Q: The target is the hydrolase TatD from Sutterellaceae: MTGMRLFDSHCHINSKEFDEDREEVIARMKESGLTGAVVIGCEDPELKPLRALLSQHPGYLWGAWALHPEYQDVDHEPTVEEICSANADPNFVAVGETGLDYYWHKPPCPWQVERFLRHIEAAKRLGKPLIIHARDAESEAVDILKSENAGETGFVLHCFSSTAEVAKKALDAGGMIGINGNMTFKRSVAIQDACAAIPMDRILAETDCPYLAPVPKRGRRNEPSFVAYTVAKIAALHQIAAEEAARMTEANARRFFRLPPPVSGE

The starting binder is a nanobody, numbered sequentially along its chain: QVQLVETGGGLVQPGGSLKLSCAASGSTFSIYVMGWYRQAPGKQRELVATMSVFGGIKSEDSVKGRFTISRDNAKNTVYLQMNSLKPEDTAVYYCNAADDYDRDYDYWGQGTQVTVSS

The predicted pose of the binder on its target:
Amino acid sequence: MTGMRLFDSHCHINSKEFDEDREEVIARMKESGLTGAVVIGCEDPELKPLRALLSQHPGYLWGAWALHPEYQDVDHEPTVEEICSANADPNFVAVGETGLDYYWHKPPCPWQVERFLRHIEAAKRLGKPLIIHARDAESEAVDILKSENAGETGFVLHCFSSTAEVAKKALDAGGMIGINGNMTFKRSVAIQDACAAIPMDRILAETDCPYLAPVPKRGRRNEPSFVAYTVAKIAALHQIAAEEAARMTEANARRFFRLPPPVSGE
Amino acid sequence: QVQLVETGGGLVQPGGSLKLSCAASGSTFSIYVMGWYRQAPGKQRELVATMSVFGGIKSEDSVKGRFTISRDNAKNTVYLQMNSLKPEDTAVYYCNAADDYDRDYDYWGQGTQVTVSS
């Protein structure tokens, strides 16, 4: 029996929405053929519980931490040294989710840019890639990433929701594109067109769970095993088999995050 | 199916205050952008305030500084504290729960009447 090899490059299974059934969700991940996932912390109170979760699933769950760009008026802006310390453990494989959000906060937002630059600097010091949130700010975020040479250690535009032109700009800057369930939505024609134009070796498949459940799971809490539906849509748009798209996007994630090979059943 | 039920409307004098509540049932509340909209007689429904899942807020300019949106995820409830009410705030107020990136997947309450008159 041939299992599909999947990877969820961006999830929040550490969040409160999973407190009652987190271990059942992880069991479904394994049953569905997920070889791992990257779990994202977005603020300081999440860091200790995130470390605990990762330690319970070594070689299967990895982490990333940043202070998310949507958080305004925080009591303390993390310094570069604090961001480095938060992500120093080898189980943390990226700095993120960081970037710019001009949808919830109308520019100018110099505080977002200053925060973003500190996270970029921390990622450089750690030699780890960046996971980027960009909303109504994608072109500016890529300009900053390019000027900071972030393509050398790597970056991914997570939750891509823009056009093929913006995707090309990110790709030209050395970035990867994160495709999640929003691409499967009926009205997401521009995202689908962009997805079809992105080379398969530059795509990371993700859920962003608990949010953005893909078709046909709309209305449910999203979970990492649902990444299979997004991968199937990617495969259809690229005219390849779903199993092939799964293997390619899983391999892309392991390369991007510099992960070891999946642990065998030994 | 998410069901939304608004309460707290009523008649109030100009300069007064009301606090609207919207209780959600049937789904995980915390994954939705929650919002308040209003519709005055003969006008289109308009945004009053919305709150992202991370606490980001958008508010209509005419209510900034007077109205405050908040949410309590433990109680599956979103609130609208309305201060310094004016006759032009008279409307039916509706609660909305929406997917942040796909408005085809949203839910509306039945509304609660707010009337500001002397």
């Amino acid at each position: 029996m041939t299992g599909m090899r999947l990877f969820d490059s961006h999830c929040h299974i550490n969040s409160k929405e999973f407190d009652e059934d987190r271990e059942e969700v992880i069991a479904r991940m394994k049953e569905s053929g997920l070889t791992g996932a990257v779990v994202i912390g977005c603020e300081d109170p999440e860091l200790k519980p995130l470390r605990a979760l990762l330690s319970q699933h070594p070689g299967y769950l990895w982490g990333a931490w940043a202070l998310h760009p949507e958080y305004q008026d925080v009591d303390h802006e993390p310094t570069v040294e604090e961001i480095c310390s938060a992500n120093a453990d080898p189980n943390f494989v990226a700095v993120g989710e960081t970037g710019l959000d001009y949808y919830w906060h109308k520019p100018p937002c110099p505080w977002q840019v200053e925060r973003f630059l500190r996270h970029i600097e921390a990622a450089k010091r750690l030699g780890k890639p960046l996971i980027i949130h960009a909303r109504d700010a994608e072109s500016e975020a890529v300009d900053i990433l390019k000027s900071e040479n972030a393509g050398e250690t790597g970056f991914v535009l997570h939750c891509f929701s823009s056009t093929a032109e913006v995707a090309k700009k990110a790709l030209d800057a050395g970035g990867m594109i994160g495709i999640n369930g929003n691409m499967t939505f009926k009205r997401s024609v521009a995202i689908q067109d962009a997805c079809a134009a992105i080379p398969m070796d530059r795509i990371l498949a993700e859920t962003d769970c608990p949010y953005l459940a893909p078709v046909p799971k709309r209305g449910r809490r999203n979970e990492p095993s649902f990444v299979a539906y997004t991968v199937a849509k990617i495969a259809a748009l690229h005219q390849i088999a779903a199993e092939e798209a799964a293997r390619m996007t899983e391999a892309n994630a392991r390369r991007f995050f510099r992960l070891p090979p999946p642990v065998s059943g030994e | 199916q998410v069901q939304l039920v608004e309460t707290g409307g009523g008649l109030v004098q100009p300069g007064g205050s009301l606090k609207l509540s919207c209780a959600a049932s049937g789904s995980t509340f915390s994954i939705y952008v929650m919002g308040w909209y209003r519709q005055a007689p003969g006008k289109q429904r308009e945004l009053v305030a919305t709150m992202s899942v991370f606490g980001g807020i958008k508010s209509e300019d005419s209510v900034k500084g007077r109205f405050t949106i908040s949410r309590d995820n433990a109680k599956n409830t979103v609130y609208l504290q309305m201060n310094s009410l004016k006759p032009e705030d008279t409307a039916v107020y509706y609660c909305n729960a929406a997917d942040d990136y796909d408005r085809d997947y949203d839910y509306w309450g039945q509304g609660t009447q707010v009337t500001v008159s002397s």

Where do they meet?

A: The site is mostly loops. The binder's CDR1 lies by target Glu17, Pro210 and Tyr211, CDR2 by Glu70 and Trp104, and CDR3 among Arg135, Arg187 and Arg218. All structures and binding effects here are computed, not measured.

Q: Does Tyr101Glu in CDR3 leave binding unchanged?

A: No, predicted binding goes down. The tyrosine rests against target Arg135, Cys159, Ser161 and Leu212. Glutamate keeps only Leu212 and picks up Asn182, so it probably cannot fill the space the ring occupies.

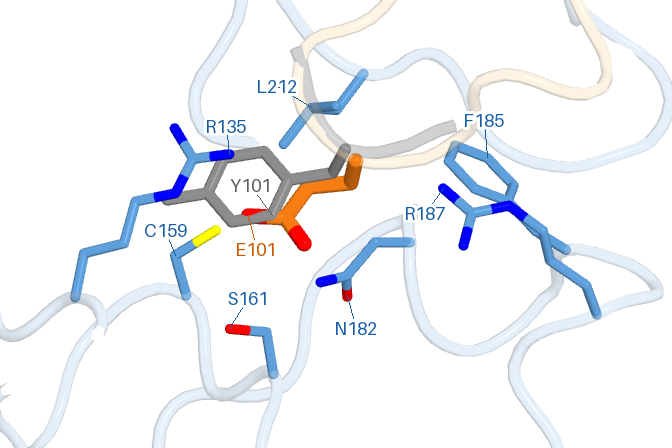
Tyr101Glu near target Arg135, Cys159, Ser161 and Leu212, with the old side chain gray, the new one orange and target residues blue. Throughout, dashed lines are the polar contacts of just the one model drawn; the discussion ignores those that don't recur across predictions.

Q: Explain what Ser52Phe in CDR2 does to binding.

A: It severely impairs predicted binding. Serine hydrogen-bonds to target Glu70 and nestles against Trp104. Phenylalanine has no hydroxyl and may be too bulky, though the mutant's placement is too uncertain to show its contacts.

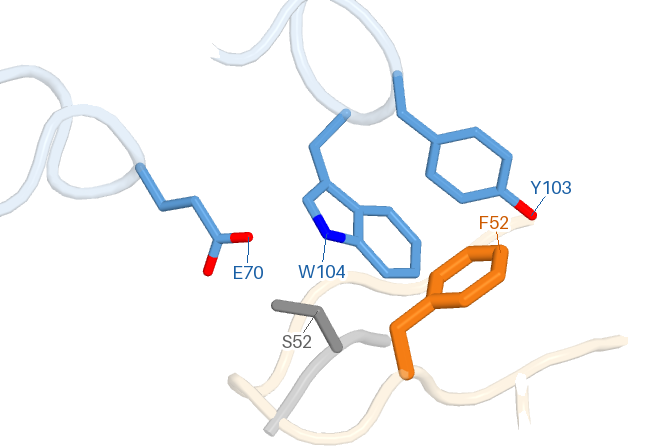
Ser52Phe with target Glu70, Tyr103 and Trp104.

Q: Does Asp100Ser in CDR3 improve affinity?

A: No, predicted affinity drops. Aspartate holds target Arg135 through a salt bridge and a backbone hydrogen bond, while serine only grazes it. Binder Arg103 and Tyr105 also lose hydrogen bonds. Despite new contacts elsewhere, the charge pair seems to matter.

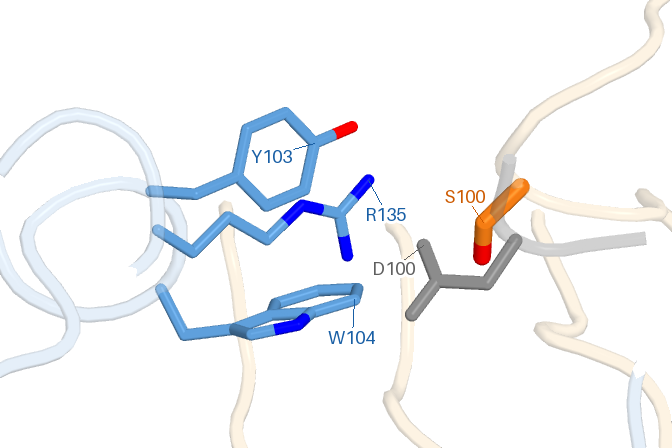
Asp100Ser with target Tyr103, Trp104 and Arg135.

Q: Does Asp99Gly, next door, give the target a stronger partner?

A: Yes, a stronger one is predicted, and it becomes the working design. Aspartate's salt bridge to target Arg218 goes, and glycine makes no lasting contact. Binder Tyr32 gains a hydrogen bond to the backbone of target Gly219, while binder Asp100 and Arg103 lose hydrogen bonds. The contacts don't explain the gain well; perhaps glycine lets the loop settle more comfortably.

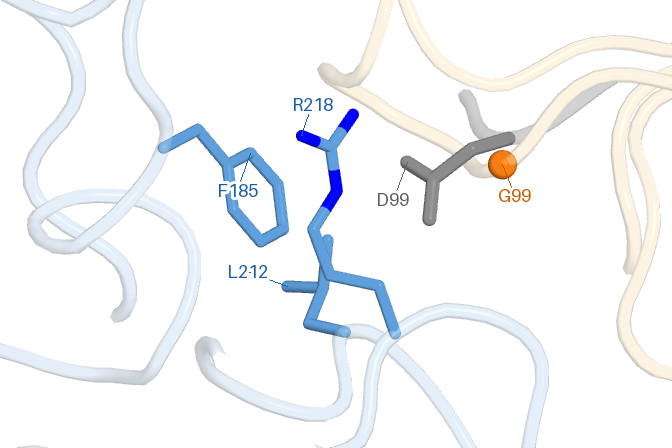
Asp99Gly with target Phe185, Leu212 and Arg218.

Q: Would Tyr101Pro tighten or loosen the grip?

A: It is predicted to loosen it greatly. Proline gives up the ring's fit against target Arg135, Cys159, Ser161 and Leu212, instead touching target Tyr103 and making a backbone hydrogen bond to Arg135. The binder shifts, and its Asp102 loses Phe185 and the salt bridge to Arg218. Proline's rigid backbone may add to the cost of losing the ring.

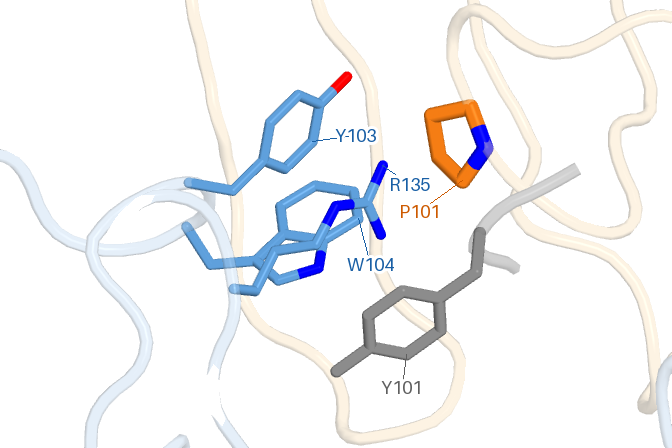
Tyr101Pro with target Tyr103, Trp104 and Arg135, the old binder laid onto the new pose.

Q: Would ordering Arg103Tyr give me a better binder?

A: No, the prediction is a roughly equivalent one, so arginine stays. That CDR3 arginine sits near the like charge of target Arg187. Tyrosine removes this pairing, leans on the target's own Tyr103 and hydrogen-bonds to Arg135. The contacts look favorable and don't explain the lack of gain.

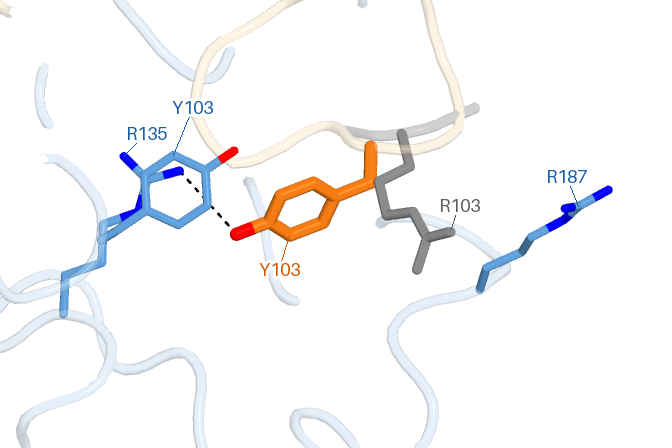
Arg103Tyr with target Tyr103, Arg135 and Arg187.

Q: Does Ile31Leu in CDR1 leave binding unchanged?

A: No, modelled binding goes down. Leucine keeps isoleucine's contacts with target Pro210 and Tyr211 and adds Glu17 and Arg221, but binder Tyr32 loses its hydrogen bond to Gly219. The different branching may nudge the loop out of place.

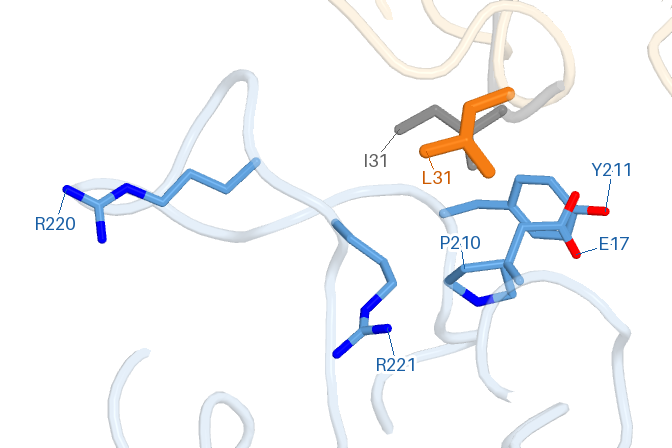
Ile31Leu with target Glu17, Pro210, Tyr211 and Arg221.

Q: Explain what Tyr101Val does to binding.

A: It sharply impairs predicted binding. Valine reaches only target Leu212, abandoning Arg135, Cys159 and Ser161. With glutamate and proline also faring worse, this spot appears to need tyrosine's size and shape, beyond mere hydrophobicity.

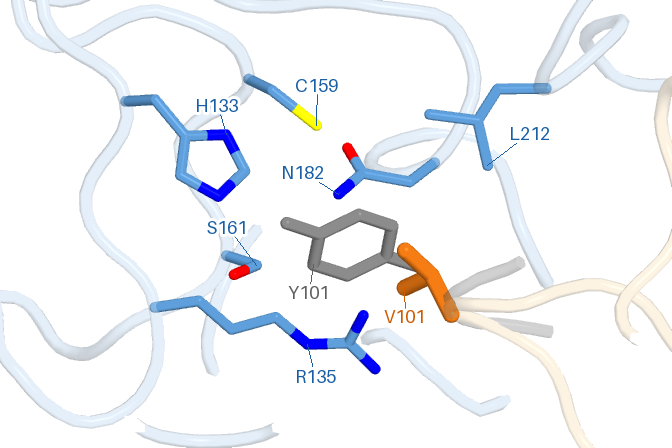
Tyr101Val with target Arg135, Cys159, Ser161 and Leu212.

Q: Does Ile31Leu/Asp104Gly improve affinity?

A: No, predicted affinity drops steeply. Leucine behaves as before, again with the loss of binder Tyr32's hydrogen bond. In CDR3, Asp104 lies against target Arg187 and forms a salt bridge with it, whereas glycine merely brushes Arg218. The drop exceeds that of Ile31Leu alone, suggesting that removing this side chain adds to the damage.

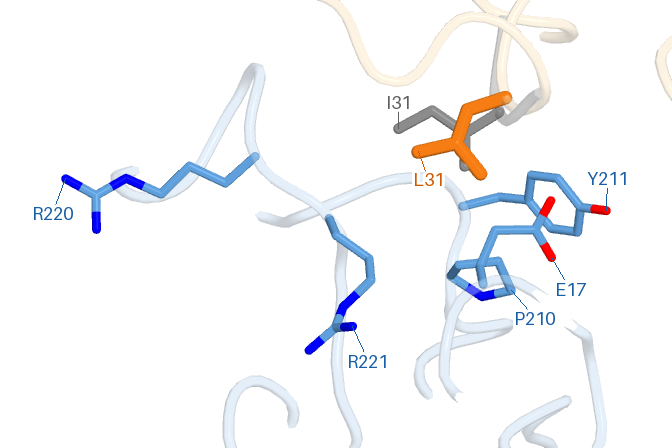
The Ile31Leu swap of this mutant, with target Glu17, Pro210, Tyr211 and Arg221.

Q: Does Ser52Thr/Gly56Tyr in CDR2 give the target a stronger partner than the working design?

A: No, a much weaker one is predicted. Threonine keeps target Trp104 but loses serine's hydrogen bond to Glu70. Where glycine hardly meets the target, tyrosine spreads over Glu70, Tyr71, Gln72 and His105 and hydrogen-bonds to the target backbone. Binder Thr50 loses Trp104, and binder Asp100 ends up near the like charge of Glu70. Crowding is plausible, but neither swap can be blamed alone.

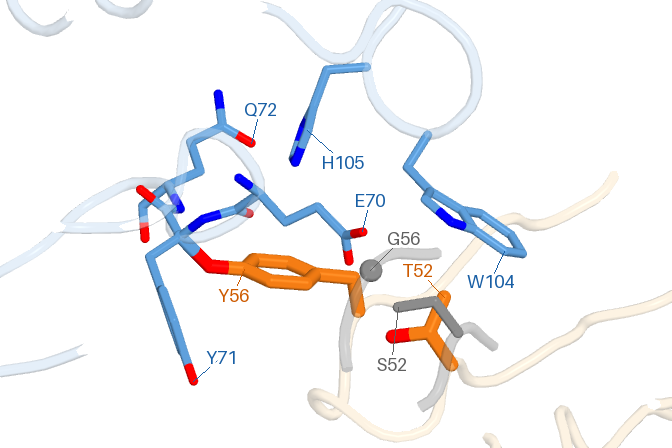
Ser52Thr/Gly56Tyr with target Glu70, Tyr71, Gln72, Trp104 and His105.

Q: Would Gly56Asn/Asp104Ser tighten or loosen the grip?

A: Likely neither, by the prediction, so the working design stands. Asparagine adds hydrogen bonds to target Glu70 and His105 and rests on Trp104, which binder Thr50 lets go. Serine still touches target Arg187, without aspartate's salt bridge. A gain may offset a loss, or both swaps may matter little.

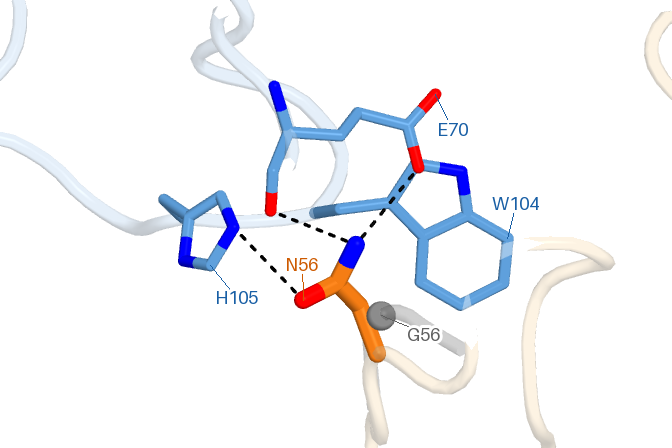
The Gly56Asn swap with target Glu70, Trp104 and His105.

Q: Would ordering Phe54Arg give me a better binder?

A: Yes, a better one is predicted, and the swap joins the working design. Phenylalanine in CDR2 lies against target His68 and Glu70. Arginine keeps those contacts, adds Tyr71 and forms a salt bridge with Glu70. Its long chain seems to do the ring's job while its charge suits the acidic surroundings.

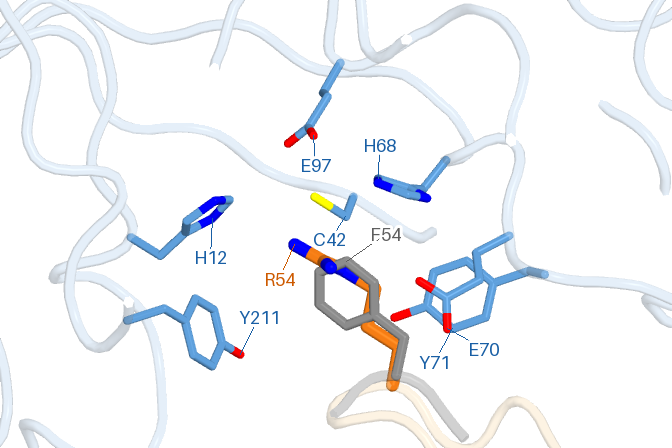
Phe54Arg with target His68, Glu70, Tyr71 and Glu97.

Q: Does Arg54Gly leave binding unchanged?

A: No, computed binding falls a long way. Glycine loses the salt bridge and the contact with target His68, and only skims Glu70 and Tyr71. Both bulk and charge go, and the results at this position suggest each contributes.

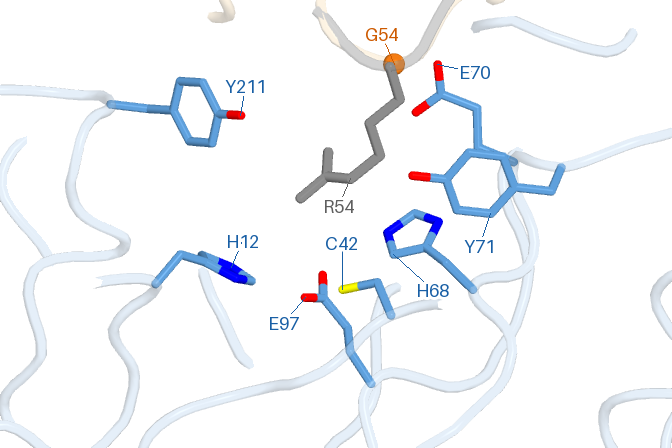
Arg54Gly with target His68, Glu70, Tyr71 and Glu97.

Q: Explain what Gly56Ala/Tyr105Leu does to binding.

A: It enhances predicted binding, and both swaps are kept. Alanine's methyl settles against target Trp104, which glycine hardly reaches. In CDR3, leucine keeps tyrosine's contacts with target Arg218 and Gly219 but loses its hydrogen bond to the Arg218 backbone. Meanwhile, binder Asp102 closes against Arg218, and binder Asp104 gains a backbone hydrogen bond to it. A snugger fit is plausible, though the credit cannot be divided between the swaps.

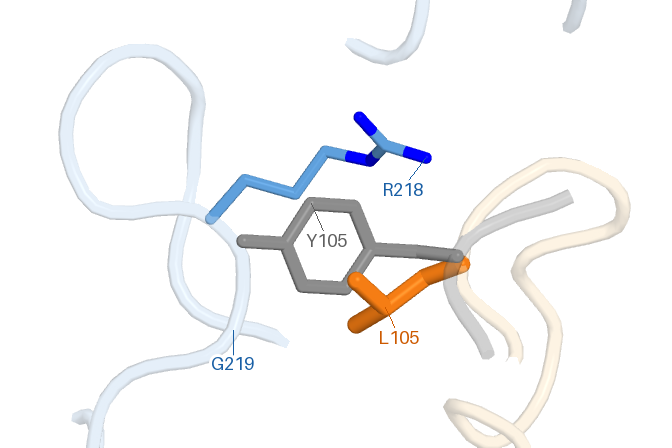
The Tyr105Leu swap with target Arg218 and Gly219.

Q: Which design comes out best?

A: The one carrying Phe54Arg/Gly56Ala/Asp99Gly/Tyr105Leu, predicted to bind far better than the start, with a confidently modelled interface: QVQLVETGGGLVQPGGSLKLSCAASGSTFSIYVMGWYRQAPGKQRELVATMSVRGAIKSEDSVKGRFTISRDNAKNTVYLQMNSLKPEDTAVYYCNAAGDYDRDLDYWGQGTQVTVSS

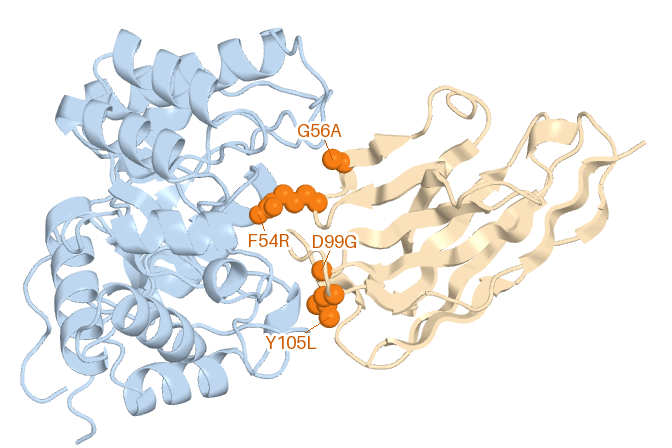
The final complex, with the target pale blue, the binder pale orange and side chains that differ from the start as orange spheres.

Q: What does this target want from a binder?

A: The predictions favor complementary charges and a close fit. In CDR3, that means Tyr101 filling the space by target Cys159 and Leu212, with Asp100, Asp102 and Asp104 facing target Arg135, Arg218 and Arg187 respectively. Not every salt bridge helps, since glycine beats aspartate at binder position 99.

In CDR2, they favor Arg54, which in the final model pairs with target Glu70 and Glu97, and a small Ser52 that hydrogen-bonds to Glu70. Ala56 against target Trp104 and Leu105 against Arg218 are favored as a pair. In CDR1, they favor Ile31 against target Pro210 and Tyr211, with binder Tyr32 bonding to Gly219.

They argue against shrinking binder residues 54, 100 or 101, enlarging 52, putting leucine at 31, or stripping 104 to glycine. Extra contacts alone are no assurance of better predicted binding.